Client: How can a nanobody grip a largely helical surface that mixes greasy side chains with charges of both signs? My target is a transcriptional regulator from Gammaproteobacteria, possibly a single domain of it.

Target: MRNSTASQKKQSKGSSGNWHRADIVAALHKRGLTLASLSRSHGLAPRTLNNALERHYPRAERIIAGALDTIPETLWPERYELKTGQKSK

Starting nanobody: EVQLVESGGGLVQPGRSLTLSCAASGFIFEYAGLGWYRQAPGKQRELVAAINFDYAIEADSVKGRFTISRDNAKNSIYLQMNSLRPEDTALYYCARGVFLNGGLIVSYWGQGTQVTVSS

Predicted complex (target, then binder):
Amino acid sequence: MRNSTASQKKQSKGSSGNWHRADIVAALHKRGLTLASLSRSHGLAPRTLNNALERHYPRAERIIAGALDTIPETLWPERYELKTGQKSK
Amino acid sequence: EVQLVESGGGLVQPGRSLTLSCAASGFIFEYAGLGWYRQAPGKQRELVAAINFDYAIEADSVKGRFTISRDNAKNSIYLQMNSLRPEDTALYYCARGVFLNGGLIVSYWGQGTQVTVSS
């Protein structure tokens, strides 16, 4: 049984976690881009790239990461962790 | 530091072919948008072709004659220029950016390589 006491709210991950959606949107806006404009330029419906903010969506993640001069693993490290259970608690 | 180094320009006769190369470094190449622009004297810089991991485009003025390609292992893009015409004479720039509405939002330009098509 997990004890979710309110007494301890430590930073949940060490050095990195997923970027907050607001930070991703802001970074795009600083470059004159929107998720809608990127969606259209890749032949997608205007809100299709927004789905990457909610869930793992590799093509959309690559488009967004490329627009920010990075890779998906930098923006969403938790989505790209190894499934082998290599991380220990 | 981002670097874009063009090569392959030169003087060629009309109807001949030329291949331009752009070696890229200092950024993650795989998902970047990259392309070729050209500028003739007295004209605005115009898109020739662009490519990313997902698709490529060529400008209407060169479609069927020029082809862009990329090689991730060499961090390079290429422009194959066939059936060259005098109006293709220009300084050709490699560019890095993001695909938007039929072109790139360019964040870095190369130095350019001159292509001259003349008898």

Consultant: Every structure here is predicted, and every binding verdict is computed from those structures, not measured. Numbering runs sequentially along each chain. The binder's CDR1 lies by target Ile71, CDR2 by His42 and Arg59, and CDR3 by Leu33, Ser41 and Asp69.

Client: What does Y55G/F99I do?

Consultant: Predicted binding is improved. Gly55 gives up tyrosine's contacts with target Ser41 and His42, and Ile99 only grazes the target, losing Phe99's backbone hydrogen bond to Ser41. However, binder Asn101 gains such a bond, while binder Asp54 and Leu100 settle against target Arg59 and Leu38, respectively. Better seating may explain the gain, and both substitutions enter the running best.

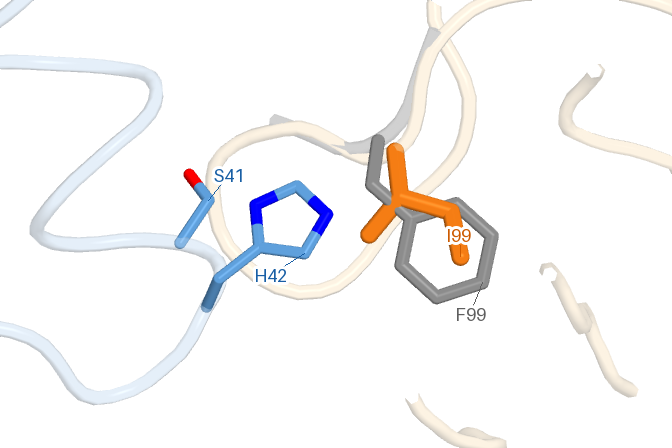
F99I, with the old side chain gray, the new one orange, and target Ser41 and His42 blue. In every panel, a dashed line is a polar contact in that particular model; the discussion ignores those that don't recur across predictions.

Client: And G55L/N101D on top of that?

Consultant: This mutant is expected to be a stronger binder and becomes the running best. Leu55 rests against target His42, which glycine leaves untouched. Asp101 keeps the backbone bond to target Ser41 and adds a salt bridge to Arg40. Either substitution could be responsible.

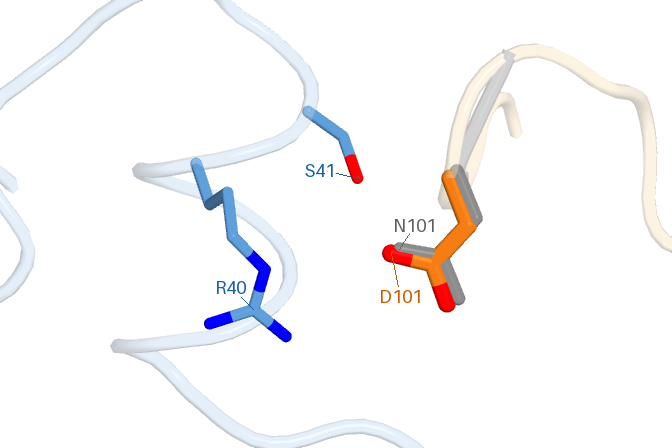
N101D beside target Arg40 and Ser41.

Client: What about D54V/L55G?

Consultant: Predicted affinity is far lower, and no reliable pose emerges. Valine cannot reproduce Asp54's salt bridge to target Arg59, and glycine cannot cover target His42 as leucine does, so CDR2 probably loses two holds together.

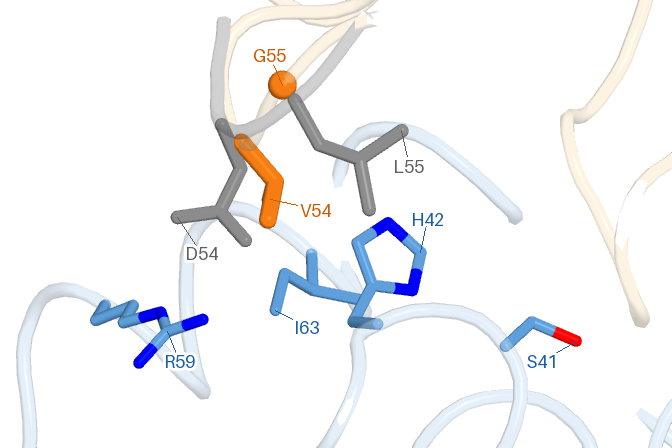
D54V/L55G laid onto the earlier pose, with target Ser41, His42, Arg59 and Ile63.

Client: How does R96Y/I105W fare?

Consultant: It is predicted to bind much more weakly, and its placement is uncertain. Tyrosine removes the charge that pairs Arg96 with target Asp69, while tryptophan adds bulk where Ile105 has no stable contact. The lost salt bridge is a plausible cause, but this mutant does not isolate it.

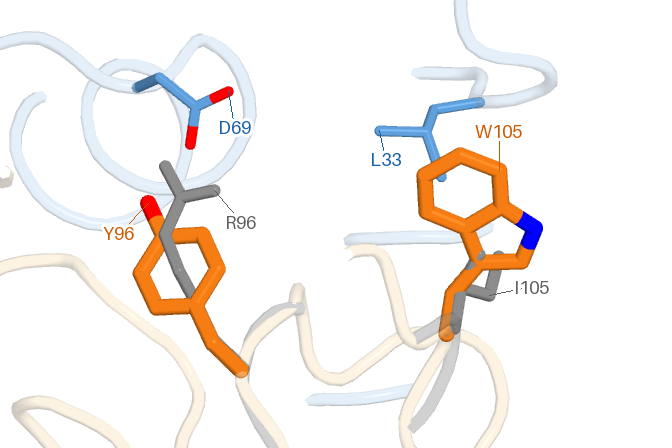
R96Y/I105W laid onto the earlier pose, with target Leu33 and Asp69.

Client: What happens with Y31Q in CDR1?

Consultant: Predicted binding is reduced. The binder's Tyr31 lies against target Arg62, Ile71 and Pro72, whereas glutamine reaches only Ile71. A broad ring seems to cover this patch better than a slim, polar chain.

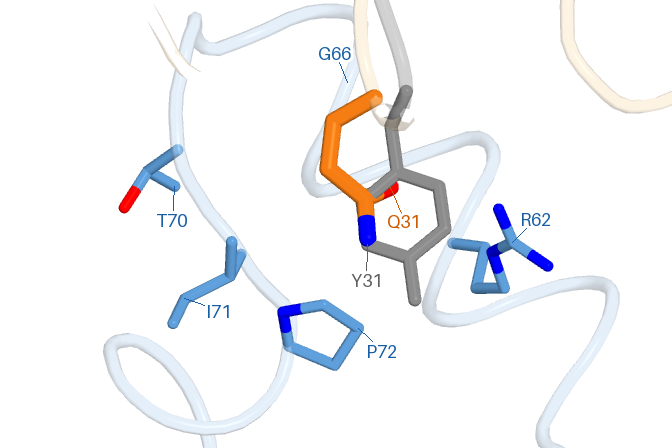
Y31Q with target Arg62, Ile71 and Pro72.

Client: And D54V/L100I?

Consultant: This pair is predicted to be very harmful. Val54 touches target His42 and Ile63 but forfeits the Arg59 salt bridge. Ile100 keeps leucine's contacts with target Leu33, Ser37 and Leu38, which points to the missing charge as the likelier cause.

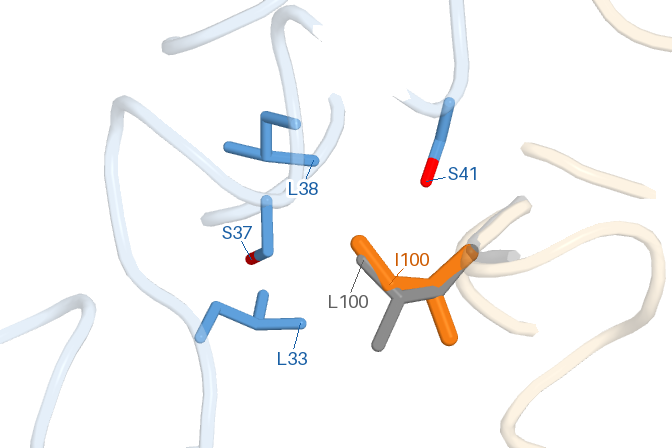
L100I with target Leu33, Ser37, Leu38 and Ser41.

Client: What does I105R do in CDR3?

Consultant: The mutant is predicted to bind more tightly, so Arg105 joins the running best. Where isoleucine has no lasting contact, arginine hydrogen-bonds to the backbone of target Arg31 and Gly32. Its long reach and hydrogen-bond donors probably suit the carbonyls there. Meanwhile, binder Ile99 settles onto target His42, and binder Leu100 loses touch with target Leu38.

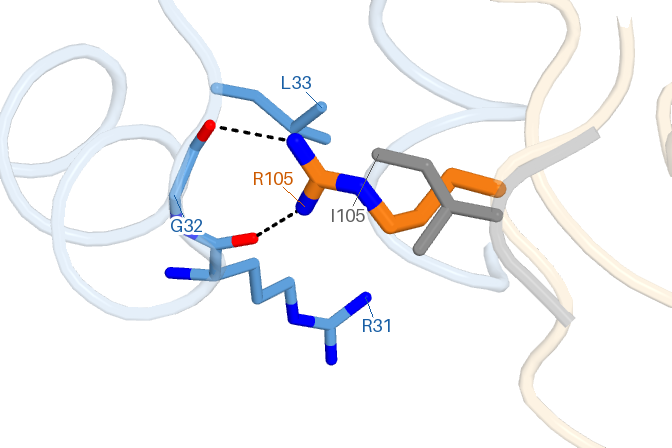
I105R with target Arg31, Gly32 and Leu33.

Client: How about F53Q?

Consultant: Predicted affinity is much lower. Phe53 nestles against target Arg62 and Ile63, while glutamine finds no steady partner. Binder Asn52 and Asp54 make new contacts with target His42, but CDR3 loses contacts with target Ala67, His42 and Ser41. The ring may therefore help position more than its own loop.

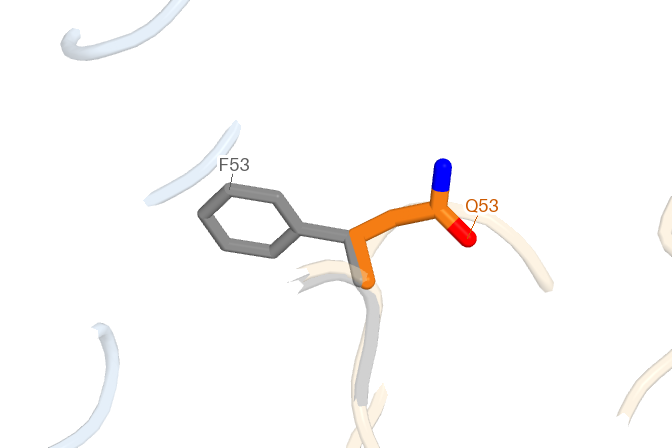
F53Q, with the old binder laid onto the new pose.

Client: And N52D/A56T?

Consultant: That is expected to be a weaker binder. Asp52 hydrogen-bonds to target His42 just as asparagine does, and position 56 has no steady contact either way. Binder Ile99 slips off His42, but otherwise the contacts explain little.

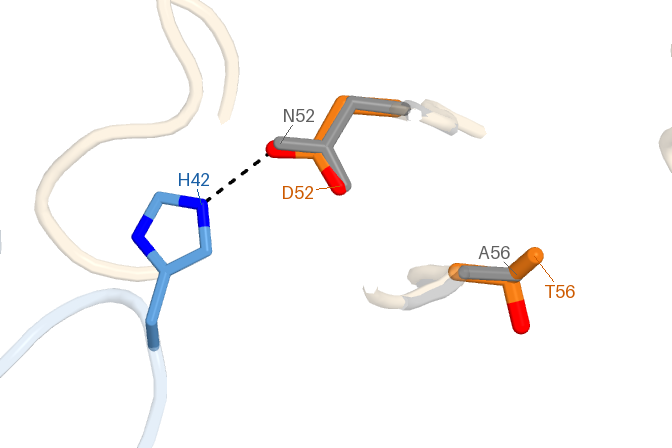
N52D/A56T with target His42.

Client: What comes of F53W?

Consultant: It is predicted to bind more weakly. Tryptophan keeps phenylalanine's contact with target Arg62 but trades Ile63 for Arg59. The larger ring may fit less well against the hydrophobic part of this helix.

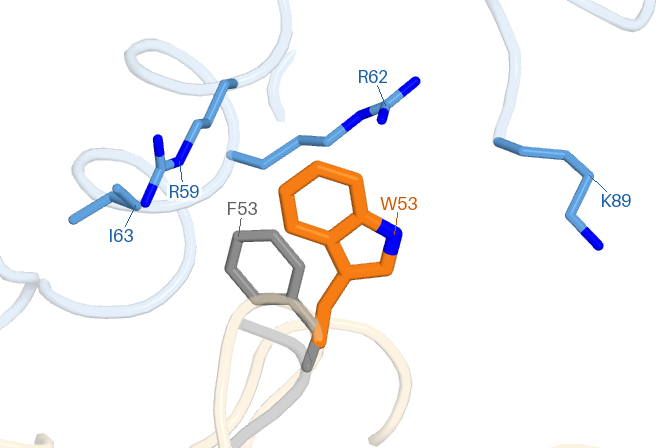
F53W with target Arg59, Arg62 and Ile63.

Client: What about F53Q/L100D?

Consultant: Predicted binding is sharply reduced, with no trustworthy pose. The mutant removes the ring from target Arg62 and Ile63 and puts a charge where leucine meets target Leu33 and Ser37. Burying a carboxylate is usually costly, but F53Q alone already carries a large predicted penalty, so aspartate's share is unclear.

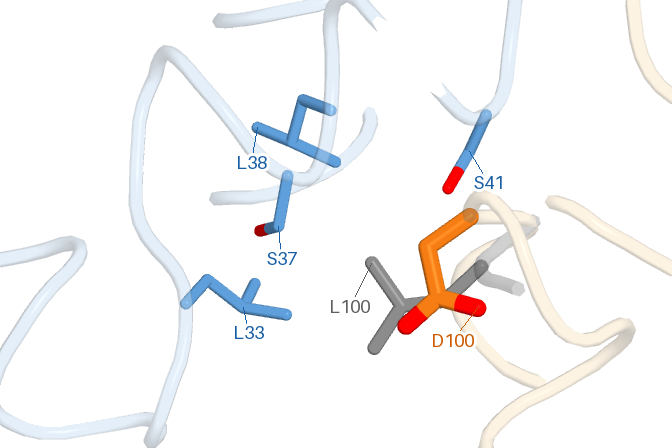
L100D laid onto the earlier pose, with target Leu33, Ser37, Leu38 and Ser41.

Client: And D54V/L100I, now with Arg105 present?

Consultant: Predicted affinity is lower than for the running best. Val54 again exchanges target Arg59 for Ile63, and binder Ile99 leaves target His42. Ile100 adds target Leu38 to leucine's contacts, but that apparently does not offset the losses.

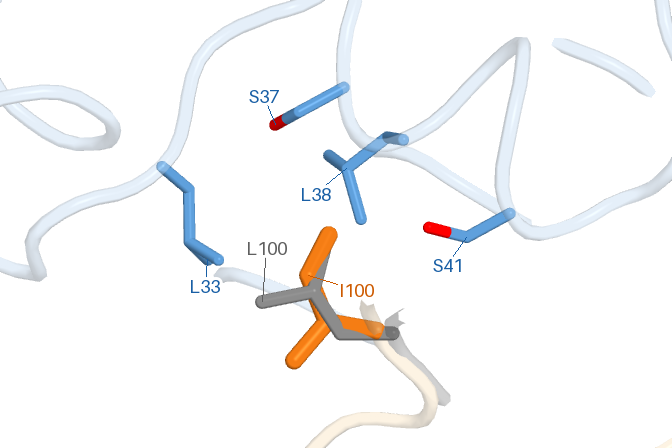
L100I beside target Leu33, Ser37, Leu38 and Ser41.

Client: How does N52D/G103R compare?

Consultant: The pair is predicted to be harmful. Asp52 retains the hydrogen bond to target His42, Arg103 engages the target no more than glycine does, and binder Ile99 loses His42. Both mutants containing N52D fall behind, which casts suspicion on that extra negative charge, though it never appears alone.

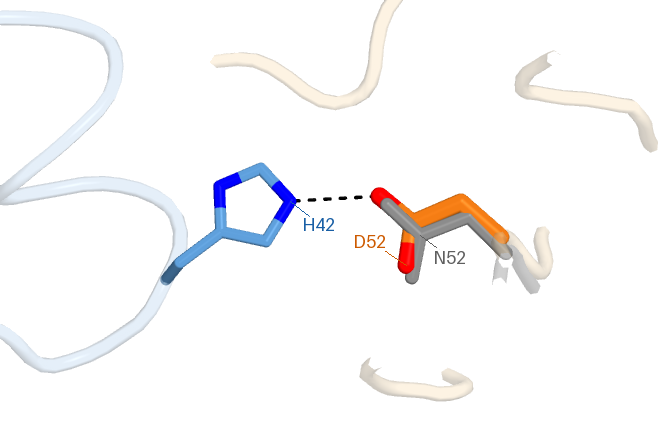
N52D beside target His42.

Client: What does D54N do?

Consultant: It is expected to be a far weaker binder. Asparagine has nearly aspartate's shape and hydrogen-bonds to target Arg59, yet it loses the salt bridge and the close packing against target His42 and Arg59. As a lone substitution, it is the clearest sign that the charge itself matters here.

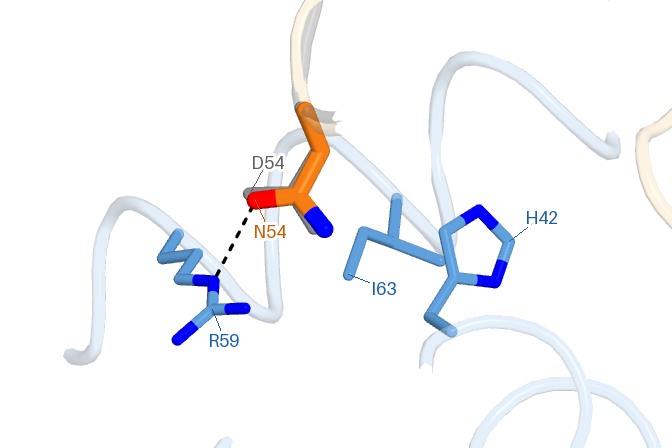
D54N with target His42, Arg59 and Ile63.

Client: And D54L/R105W?

Consultant: Predicted binding is greatly reduced. Leu54 lies against target His42, Arg59 and Ile63 but cannot form a salt bridge. Trp105 leans on target Gly32 without arginine's hydrogen bonds, and binder Ile99 loses target His42. Nonpolar contact seems a poor exchange for these polar links, although the two effects cannot be separated.

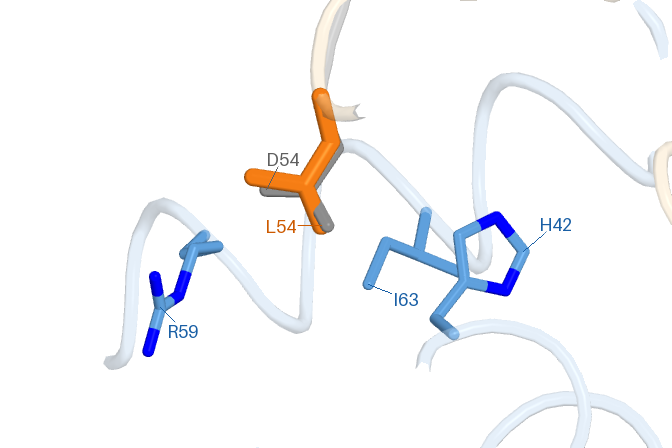
D54L with target His42, Arg59 and Ile63.

Client: What happens with I28Q/F53E?

Consultant: The mutant is predicted to bind far more weakly, and no dependable pose is found. Ile28 ordinarily rests on target Thr70 and Ile71, and Phe53 on target Arg62 and Ile63. Polar replacements probably undo that packing, even with an arginine nearby for glutamate. The separate cost of I28Q is unknown.

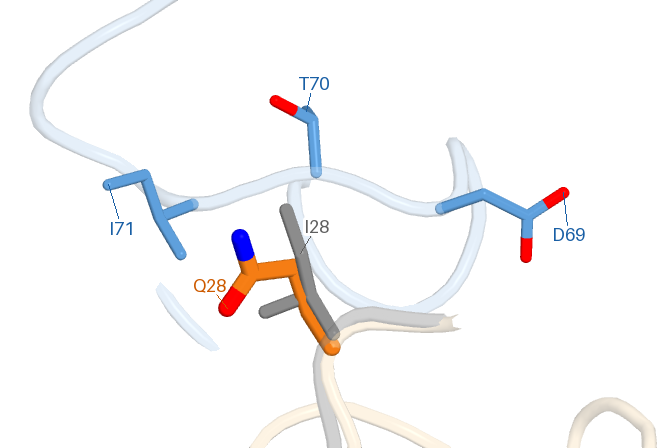
I28Q laid onto the earlier pose, with target Asp69, Thr70 and Ile71.

Client: How about F53R?

Consultant: This substitution is predicted to be very harmful. Arginine holds neither of phenylalanine's partners, target Arg62 and Ile63, perhaps because nearby target arginines repel it. The binder shifts: its Tyr31 leaves target Ile71 and Pro72 for His42 and Ile63, its Glu30 pairs with target Arg62, and its Asn52 loses the hydrogen bond to His42.

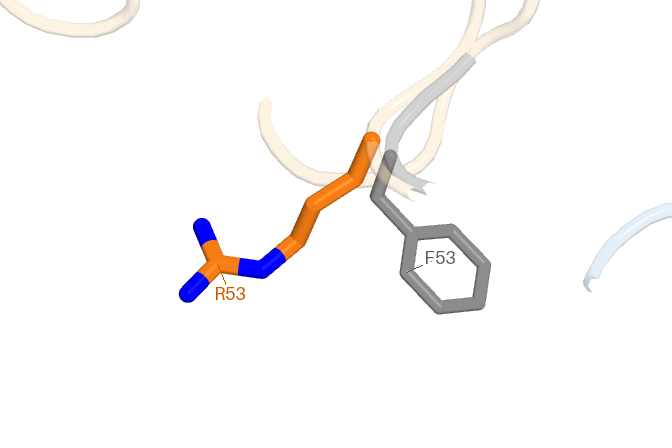
F53R, with the old binder laid onto the new pose.

Client: Where does that leave the design?

Consultant: The best overall carries Y55L/F99I/N101D/I105R. Its interface is confidently modelled, and its predicted affinity is far higher than the starting nanobody's.

Final nanobody: EVQLVESGGGLVQPGRSLTLSCAASGFIFEYAGLGWYRQAPGKQRELVAAINFDLAIEADSVKGRFTISRDNAKNSIYLQMNSLRPEDTALYYCARGVILDGGLRVSYWGQGTQVTVSS

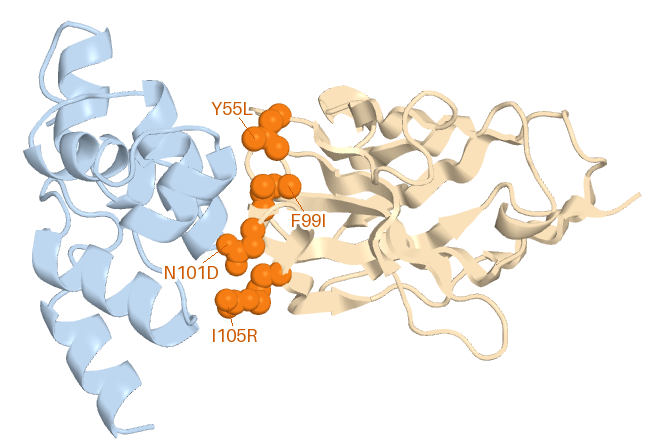
The whole final complex, with the target pale blue, the binder pale orange and the side chains that differ from the start as orange spheres.

Client: So what does this target want from a binder?

Consultant: The predictions most clearly favor two CDR2 residues: a negatively charged Asp54 facing target Arg59, and Phe53 against target Arg62 and Ile63. In CDR1 they favor the ring of Tyr31 across target Arg62, Ile71 and Pro72. In CDR3 they favor Arg105, a long hydrogen-bond donor that reaches the target backbone at Arg31 and Gly32.

With less certainty, since the evidence comes from paired substitutions, they favor hydrophobic Ile28, Leu55, Ile99 and Leu100, neutral Asn52 at target His42, and positive Arg96 opposite target Asp69. Binder Asp101 bonds to target Ser41 through its own backbone, but its salt bridge to target Arg40 is absent from the final model, so the need for its charge is unsettled.

The predictions argue against neutralizing binder position 54, even with extra packing, and against polar, charged or bulkier side chains at position 53.